Scientist: The target is an SMI1/KNR4 family protein: MVGCPGLPGFVHEGDPLVDRVVDLDAAAAVLAERAARWRSAGLAVGEMTWRDWEAEWPQPLETDWARVNDPDPLGLITSGSAEALLSVVLFRGGWADVDFFDGLDDGGALPASDIESAADFAARVDQWIVRVFGGLGSVR

The starting design is a 64-residue minibinder: MSNLSEKEKREIIREIVIEVKKKRRELRRKEIEKVVKSAYEEAFKKVESDKKLVYKIMIEYLHQ

Predicted complex (target, then binder):
């Protein structure tokens, strides 16, 4: 659990404060709290990584947000059996890029807009985990 | 059938993902599913590989 108040570089230059719908530091803390449960369920849960909003892709993925000039978005990748994958990249503005492969024959992007808070986001991640990994021998 | 190495497959998919990343910055969220679906269709066509490998590489780059 990381409760670092006053994280540097949090406001995008040229964007109004309305872009800061979701507290990404709070979101990272909630995901960290839930990761143990996901790992106990047999999933490989990666480290949370930060990107620099101003940098072009490709850019290094940083696990230490203090090494990132403008840390946005926040990403997490989770792996299951049969090479099932869930990639979640949460943006400060309240949307996420969500990409998956179910380990069988289905994959692609999932809709992820109008995310209102870290708690809302964490609940959606739980739902995505069930969707992607729940069909691979888990209780339906 | 082409004899693409994994490195060549990765380079092809990387170029496809560049365009997806641009469109994700520019498009309304509901259109992104169509863009990603089209990107996978292009990748399957150009790479002619096991679906699992294409999904793995696409997600790897999209996550970055």

How does it sit?

Colleague: Every structure and mutation effect here is computed, not measured. The binder's first helix, Tyr61 and Gln64 gather around Trp57 on a target loop. Its third helix lays Tyr55, Ile59 and His63 across the target's strands, while Tyr40 in its second helix meets target Gly108.

Scientist: Does p.Lys52Glu enhance binding?

Colleague: No, predicted binding is essentially unaltered, so the starting design remains our template. This third-helix position keeps touching target Phe101, although glutamate approaches the like-charged Glu83. It appears to tolerate either charge.

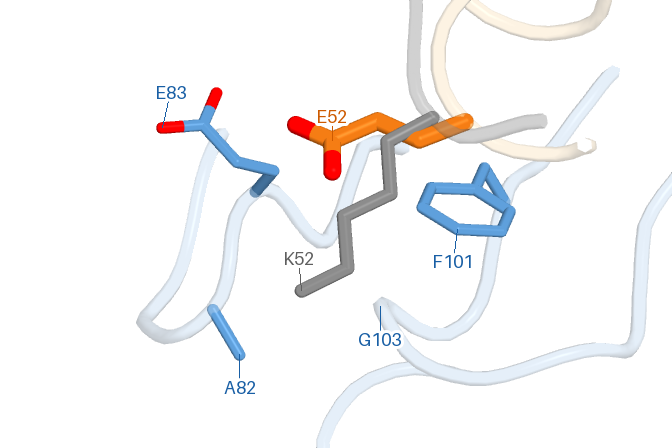
The p.Lys52Glu site, with the old side chain gray, the new one orange, and target residues including Glu83 and Phe101 blue. The close-ups each come from a single predicted structure, whose polar contacts are dashed; a bond that most other predictions lack is treated as absent in the text.

Scientist: Would p.Arg29Lys bind better or worse than the template?

Colleague: Worse, in the prediction. This loop arginine touches target Trp95 and Ser113 and hydrogen-bonds to the Ala96 backbone. Lysine keeps Ser113 and gains a salt bridge to target Asp114, but loses the rest. Preserving charge apparently isn't enough.

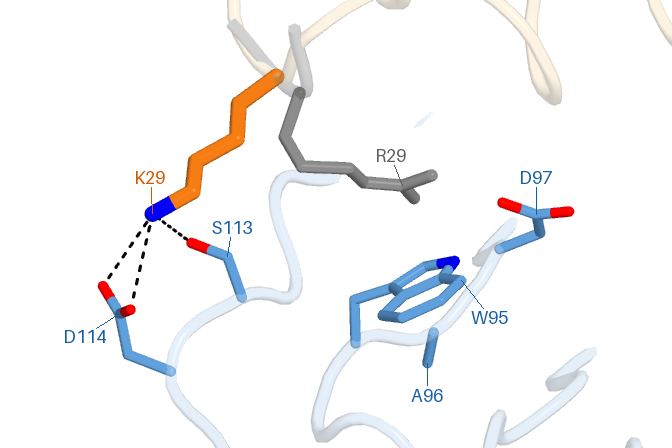
Mutation p.Arg29Lys beside target Trp95, Ala96, Ser113 and Asp114.

Scientist: Is binding worse or better with p.His63Ile?

Colleague: Far worse, as modelled. Histidine, ending the third helix, nestles against target Gly75, Leu76 and Ile77 and hydrogen-bonds to Arg51 and Ser87. Isoleucine touches target Ile77 and Val89, but the hydrogen bonds disappear, which probably contributes.

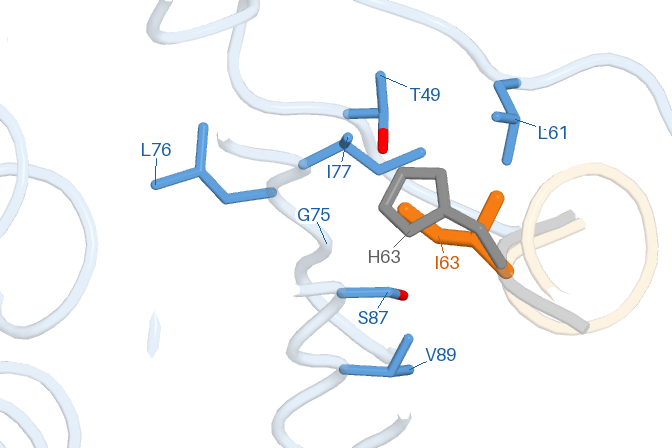
Mutation p.His63Ile among target Ile77, Ser87 and Val89.

Scientist: Is binding enhanced by p.Ile59Ala?

Colleague: No, it is predicted to diminish. Isoleucine spans target Leu85, Asp99, Phe100 and Phe101. Alanine reaches only Asp99, presumably leaving the hydrophobic patch poorly covered.

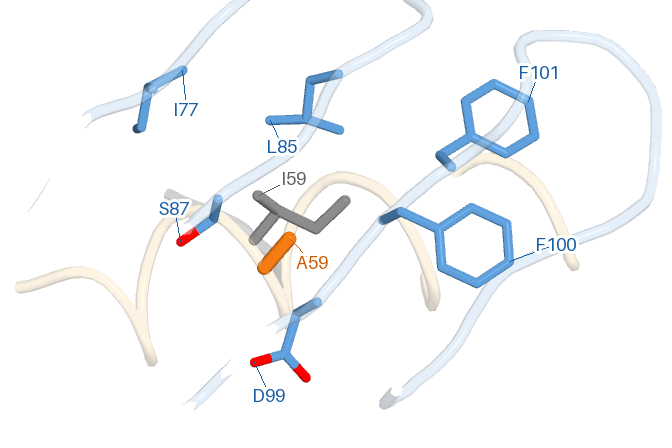
Mutation p.Ile59Ala facing target Leu85, Asp99, Phe100 and Phe101.

Scientist: Would p.Ile59Val bind better or worse?

Colleague: Neither; the prediction is about the same, and isoleucine stays. Valine loses target Phe101 but retains Leu85, Asp99 and Phe100, so a smaller branched side chain seems sufficient.

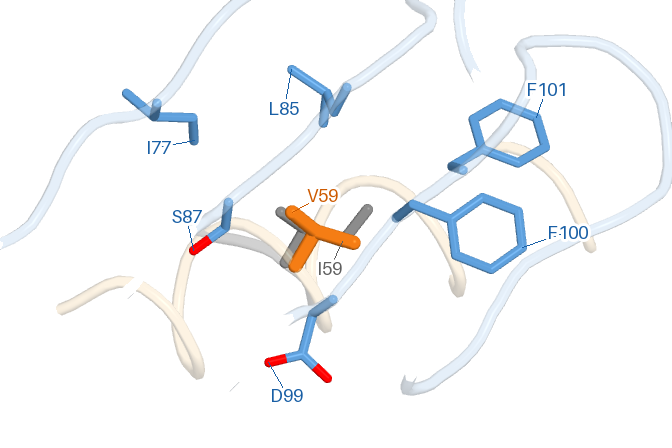
Mutation p.Ile59Val facing target Leu85, Asp99, Phe100 and Phe101.

Scientist: Is binding worse or better with p.His63Trp?

Colleague: Predicted binding is far worse. The larger ring adds contact with target Thr49, Leu61 and Val89, and the backbone still bonds to target Arg51. But as with isoleucine, the side-chain hydrogen bonds to target Arg51 and Ser87 vanish, suggesting that polar fit matters more than bulk.

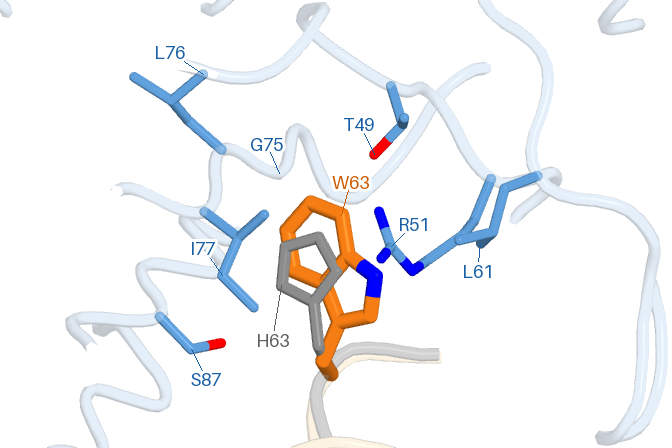
Mutation p.His63Trp among target Thr49, Arg51, Leu61 and Ser87.

Scientist: Does p.Tyr61Ser enhance binding?

Colleague: No, modelled binding falls sharply. Serine loses this third-helix ring's contact with target Trp57, and binder Arg14, Val17 and Ile18 lose theirs too. Tyrosine may organize the whole cluster.

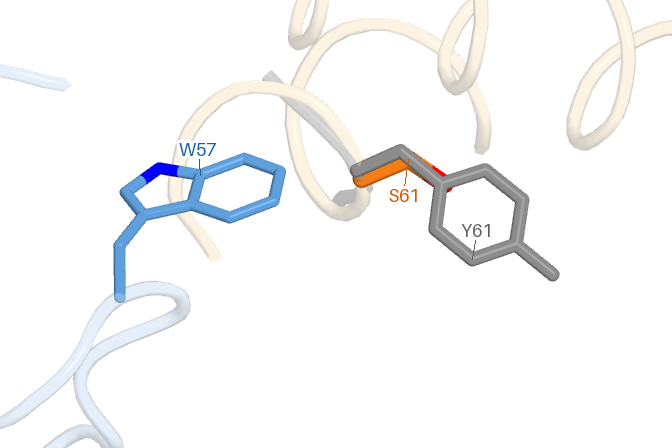
Mutation p.Tyr61Ser near target Trp57.

Scientist: Would the p.Tyr40Lys candidate bind better or worse?

Colleague: Far worse, by prediction. Lysine still lies against target Gly108 and adds a hydrogen bond to the Gly107 backbone, while binder Arg14 leaves target Trp57. These contacts don't readily explain so large a drop.

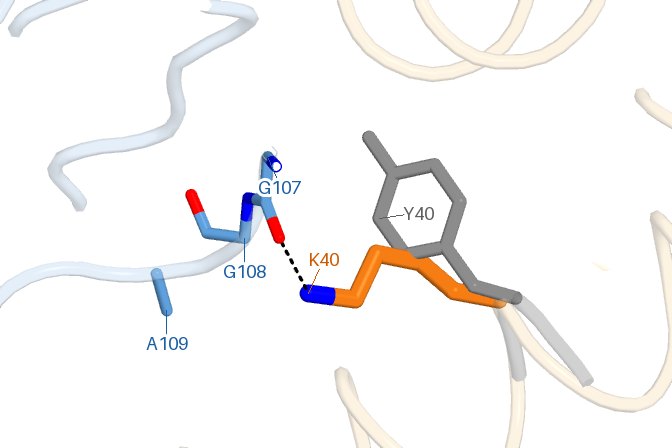
Mutation p.Tyr40Lys beside target Gly107, Gly108 and Ala109.

Scientist: Is binding worse or better with p.Lys21Glu?

Colleague: Computed binding is far worse. This first-helix position keeps touching target Trp57 and gains a salt bridge to Arg51. However, binder His63 loses its hydrogen bonds to that arginine, so the new pair may displace a more valuable interaction.

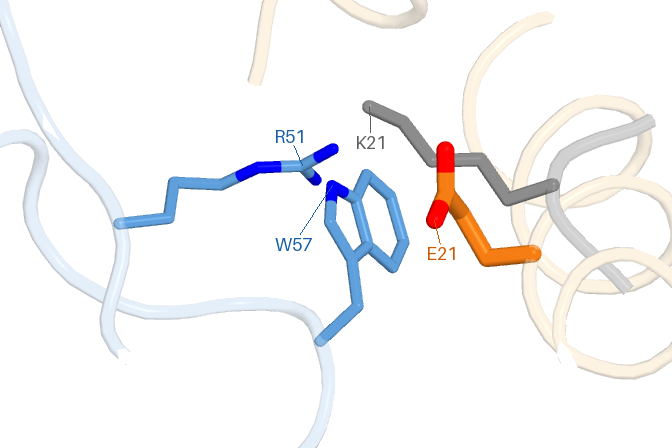
Mutation p.Lys21Glu with target Arg51 and Trp57.

Scientist: Is binding enhanced by p.Arg25Ile?

Colleague: No, it is expected to weaken. From the first helix, arginine rests against target Trp53 and hydrogen-bonds to its backbone. Isoleucine, shorter and nonpolar, makes no lasting contact.

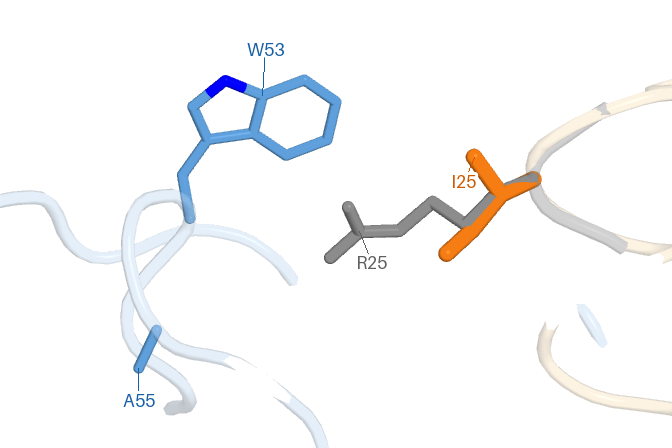
Mutation p.Arg25Ile near target Trp53 and Ala55.

Scientist: Would p.Leu62Lys bind better or worse than the template?

Colleague: Far worse, as modelled. This third-helix leucine only grazes target Asp99, whereas lysine forms salt bridges with Asp97 and Asp99. Meanwhile binder His63 fits less closely against target Ser87. That shift, or the cost of partly burying a charge, may outweigh the bridges.

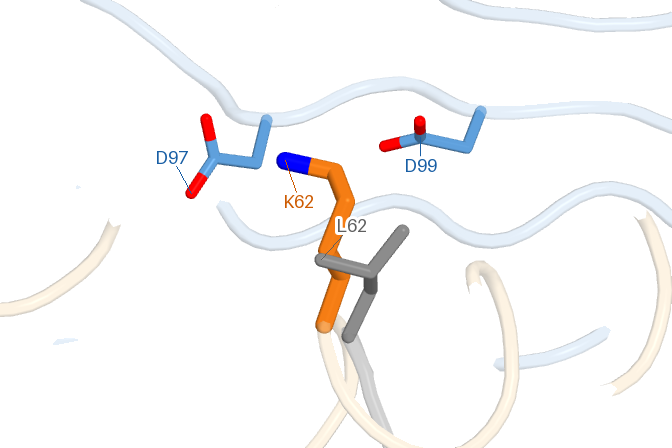
Mutation p.Leu62Lys facing target Asp97 and Asp99.

Scientist: Is binding worse or better with p.Gln64Tyr?

Colleague: Worse, the prediction says. The binder's last residue keeps its contact with target Trp57 and adds Leu61, while binder Arg29 leaves target Ser113. The contacts offer no clear cause.

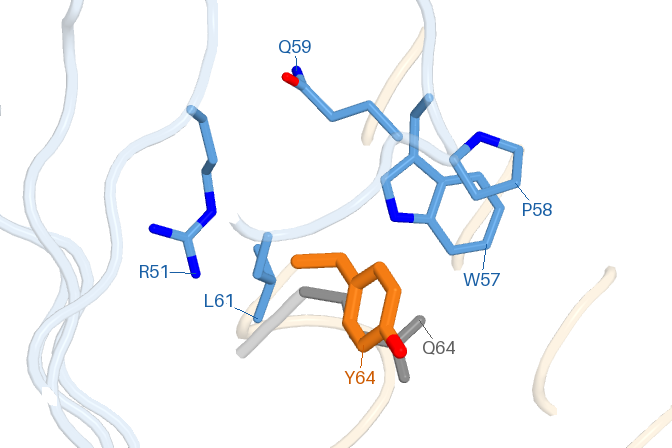
Mutation p.Gln64Tyr beside target Trp57 and Leu61.

Scientist: Does p.Arg29Gly enhance binding?

Colleague: Yes, predicted binding is enhanced, and this candidate becomes the template. Glycine gives up the bond to target Ala96 and only skims Trp95 and Ser113. Elsewhere, binder His63 reaches target Val89, and binder Gln64 hydrogen-bonds to target Trp57. Since lysine also sheds contacts yet fares worse, glycine's backbone freedom may be what lets the binder settle.

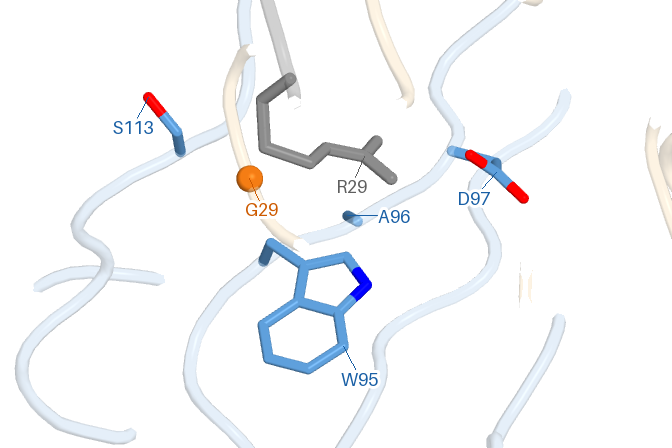
Mutation p.Arg29Gly beside target Trp95, Ala96 and Ser113.

Scientist: Would p.Tyr61Pro bind better or worse than this new template?

Colleague: Far worse, by prediction. Like serine, proline loses target Trp57, as do binder Arg14 and Val17. It may also distort the helix, but the missing ring is the common factor.

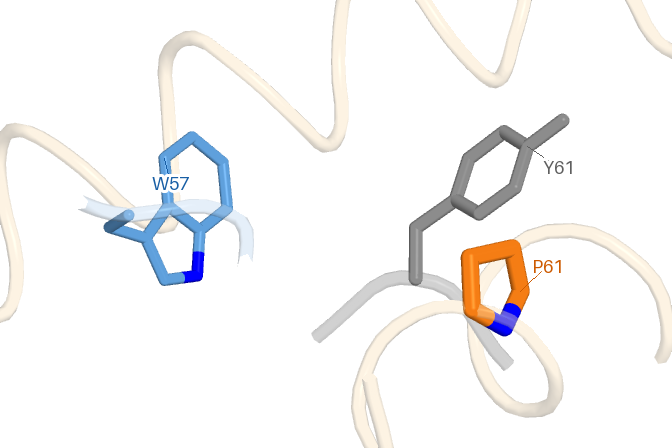
Mutation p.Tyr61Pro near target Trp57.

Scientist: Is binding worse or better with p.Ile32Ser?

Colleague: Better, as computed, so Ser32 joins Gly29 in the template. This second-helix isoleucine has no stable target contact, and serine merely brushes target Ala109. The benefit looks indirect: binder Arg24 gains a salt bridge to target Asp99, which binder Tyr40 releases. Binder Arg28 also bonds to the target's Gly93 backbone, and binder Val36 meets target Gly108.

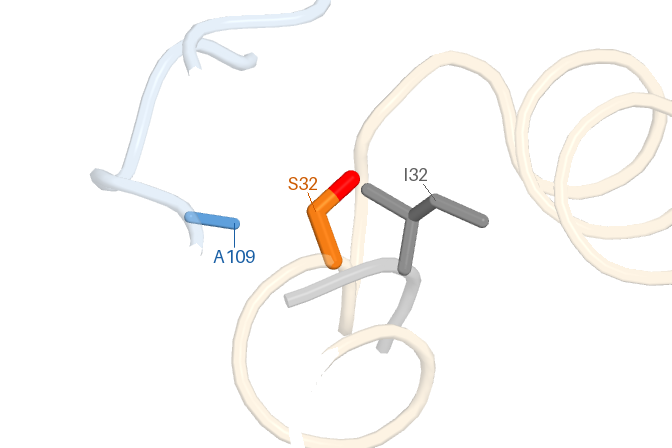
Mutation p.Ile32Ser near target Ala109, with the old binder laid onto the new pose.

Scientist: Is binding enhanced by p.Glu33Asn?

Colleague: No, it is essentially unaltered in the prediction, and the template stands. Glutamate in the second helix leans on target Pro111, while asparagine only grazes that stretch. The contact seems dispensable.

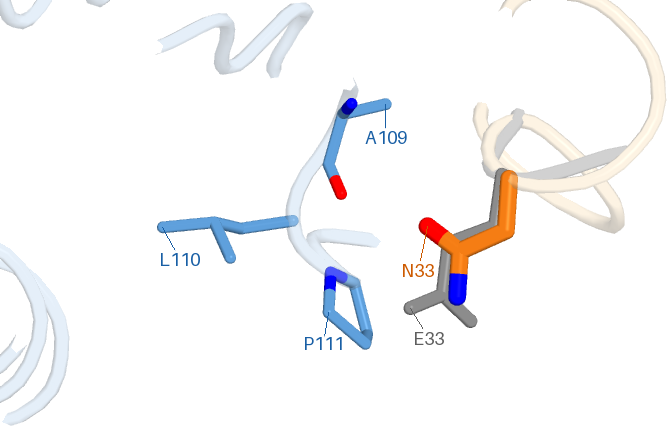
Mutation p.Glu33Asn alongside target Ala109, Leu110 and Pro111.

Scientist: Would p.Lys51Met bind better or worse?

Colleague: Neither; modelled binding is about the same, so lysine stays. Methionine brings this third-helix position into fuller contact with target Asp105, but a nonpolar chain probably gains little beside an aspartate.

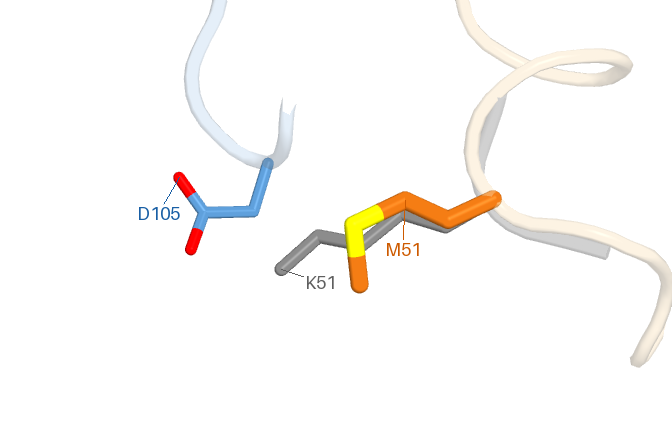
Mutation p.Lys51Met beside target Asp105.

Scientist: Is binding worse or better with p.Tyr55Ala?

Colleague: Predicted binding is far worse. Tyrosine covers target Phe101, Asp106 and Gly107, whereas alanine reaches only Gly107. Binder Arg24 and Arg28 also lose their links to target Asp99 and Gly93. New hydrogen bonds from binder Glu33 apparently cannot compensate.

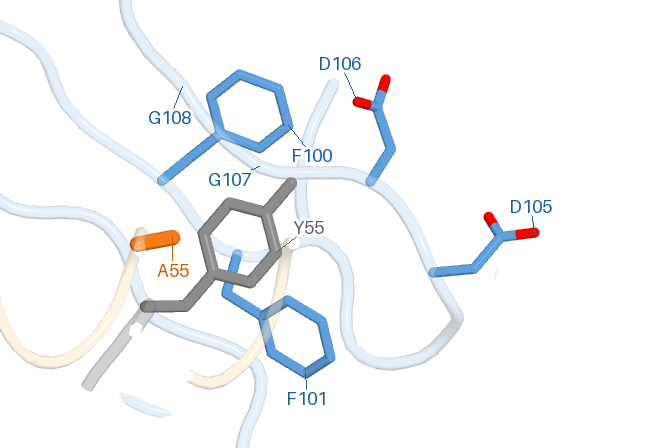
Mutation p.Tyr55Ala among target Phe101, Asp106 and Gly107.

Scientist: Which candidate is best overall?

Colleague: It is p.Arg29Gly/p.Ile32Ser, predicted to bind far better than the start, with a confidently modelled interface: MSNLSEKEKREIIREIVIEVKKKRRELRGKESEKVVKSAYEEAFKKVESDKKLVYKIMIEYLHQ

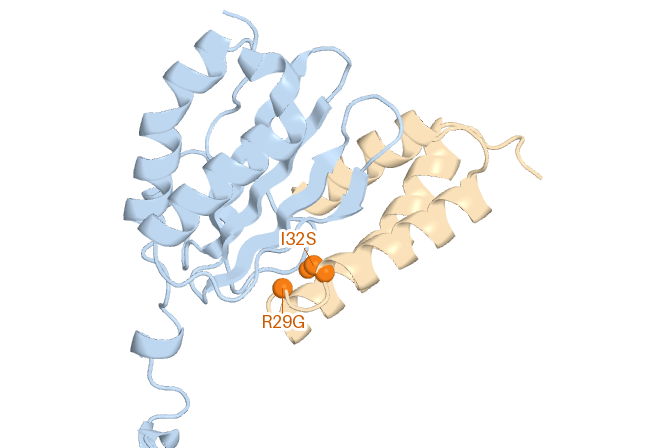
The final complex, with the target pale blue, the binder pale orange and p.Arg29Gly/p.Ile32Ser marked by orange spheres.

Scientist: What does this target want from a binder?

Colleague: The predictions favor a third helix with tyrosine at 55 against target Phe101, isoleucine or valine at 59 over target Leu85 and Phe100, tyrosine at 61 against target Trp57, and histidine at 63 hydrogen-bonding to target Arg51 and Ser87. They also favor keeping binder Lys21, Arg25, Tyr40, Leu62 and Gln64, with glycine at 29 and serine at 32. Binder positions 33, 51 and 52 look more tolerant.

They disfavor removing those aromatic rings, shrinking binder position 59 to alanine, or trading the histidine's hydrogen bonds for bulk. New salt bridges deserve caution too: those from binder positions 21, 29 and 62 each come with lost contacts and weaker predicted binding.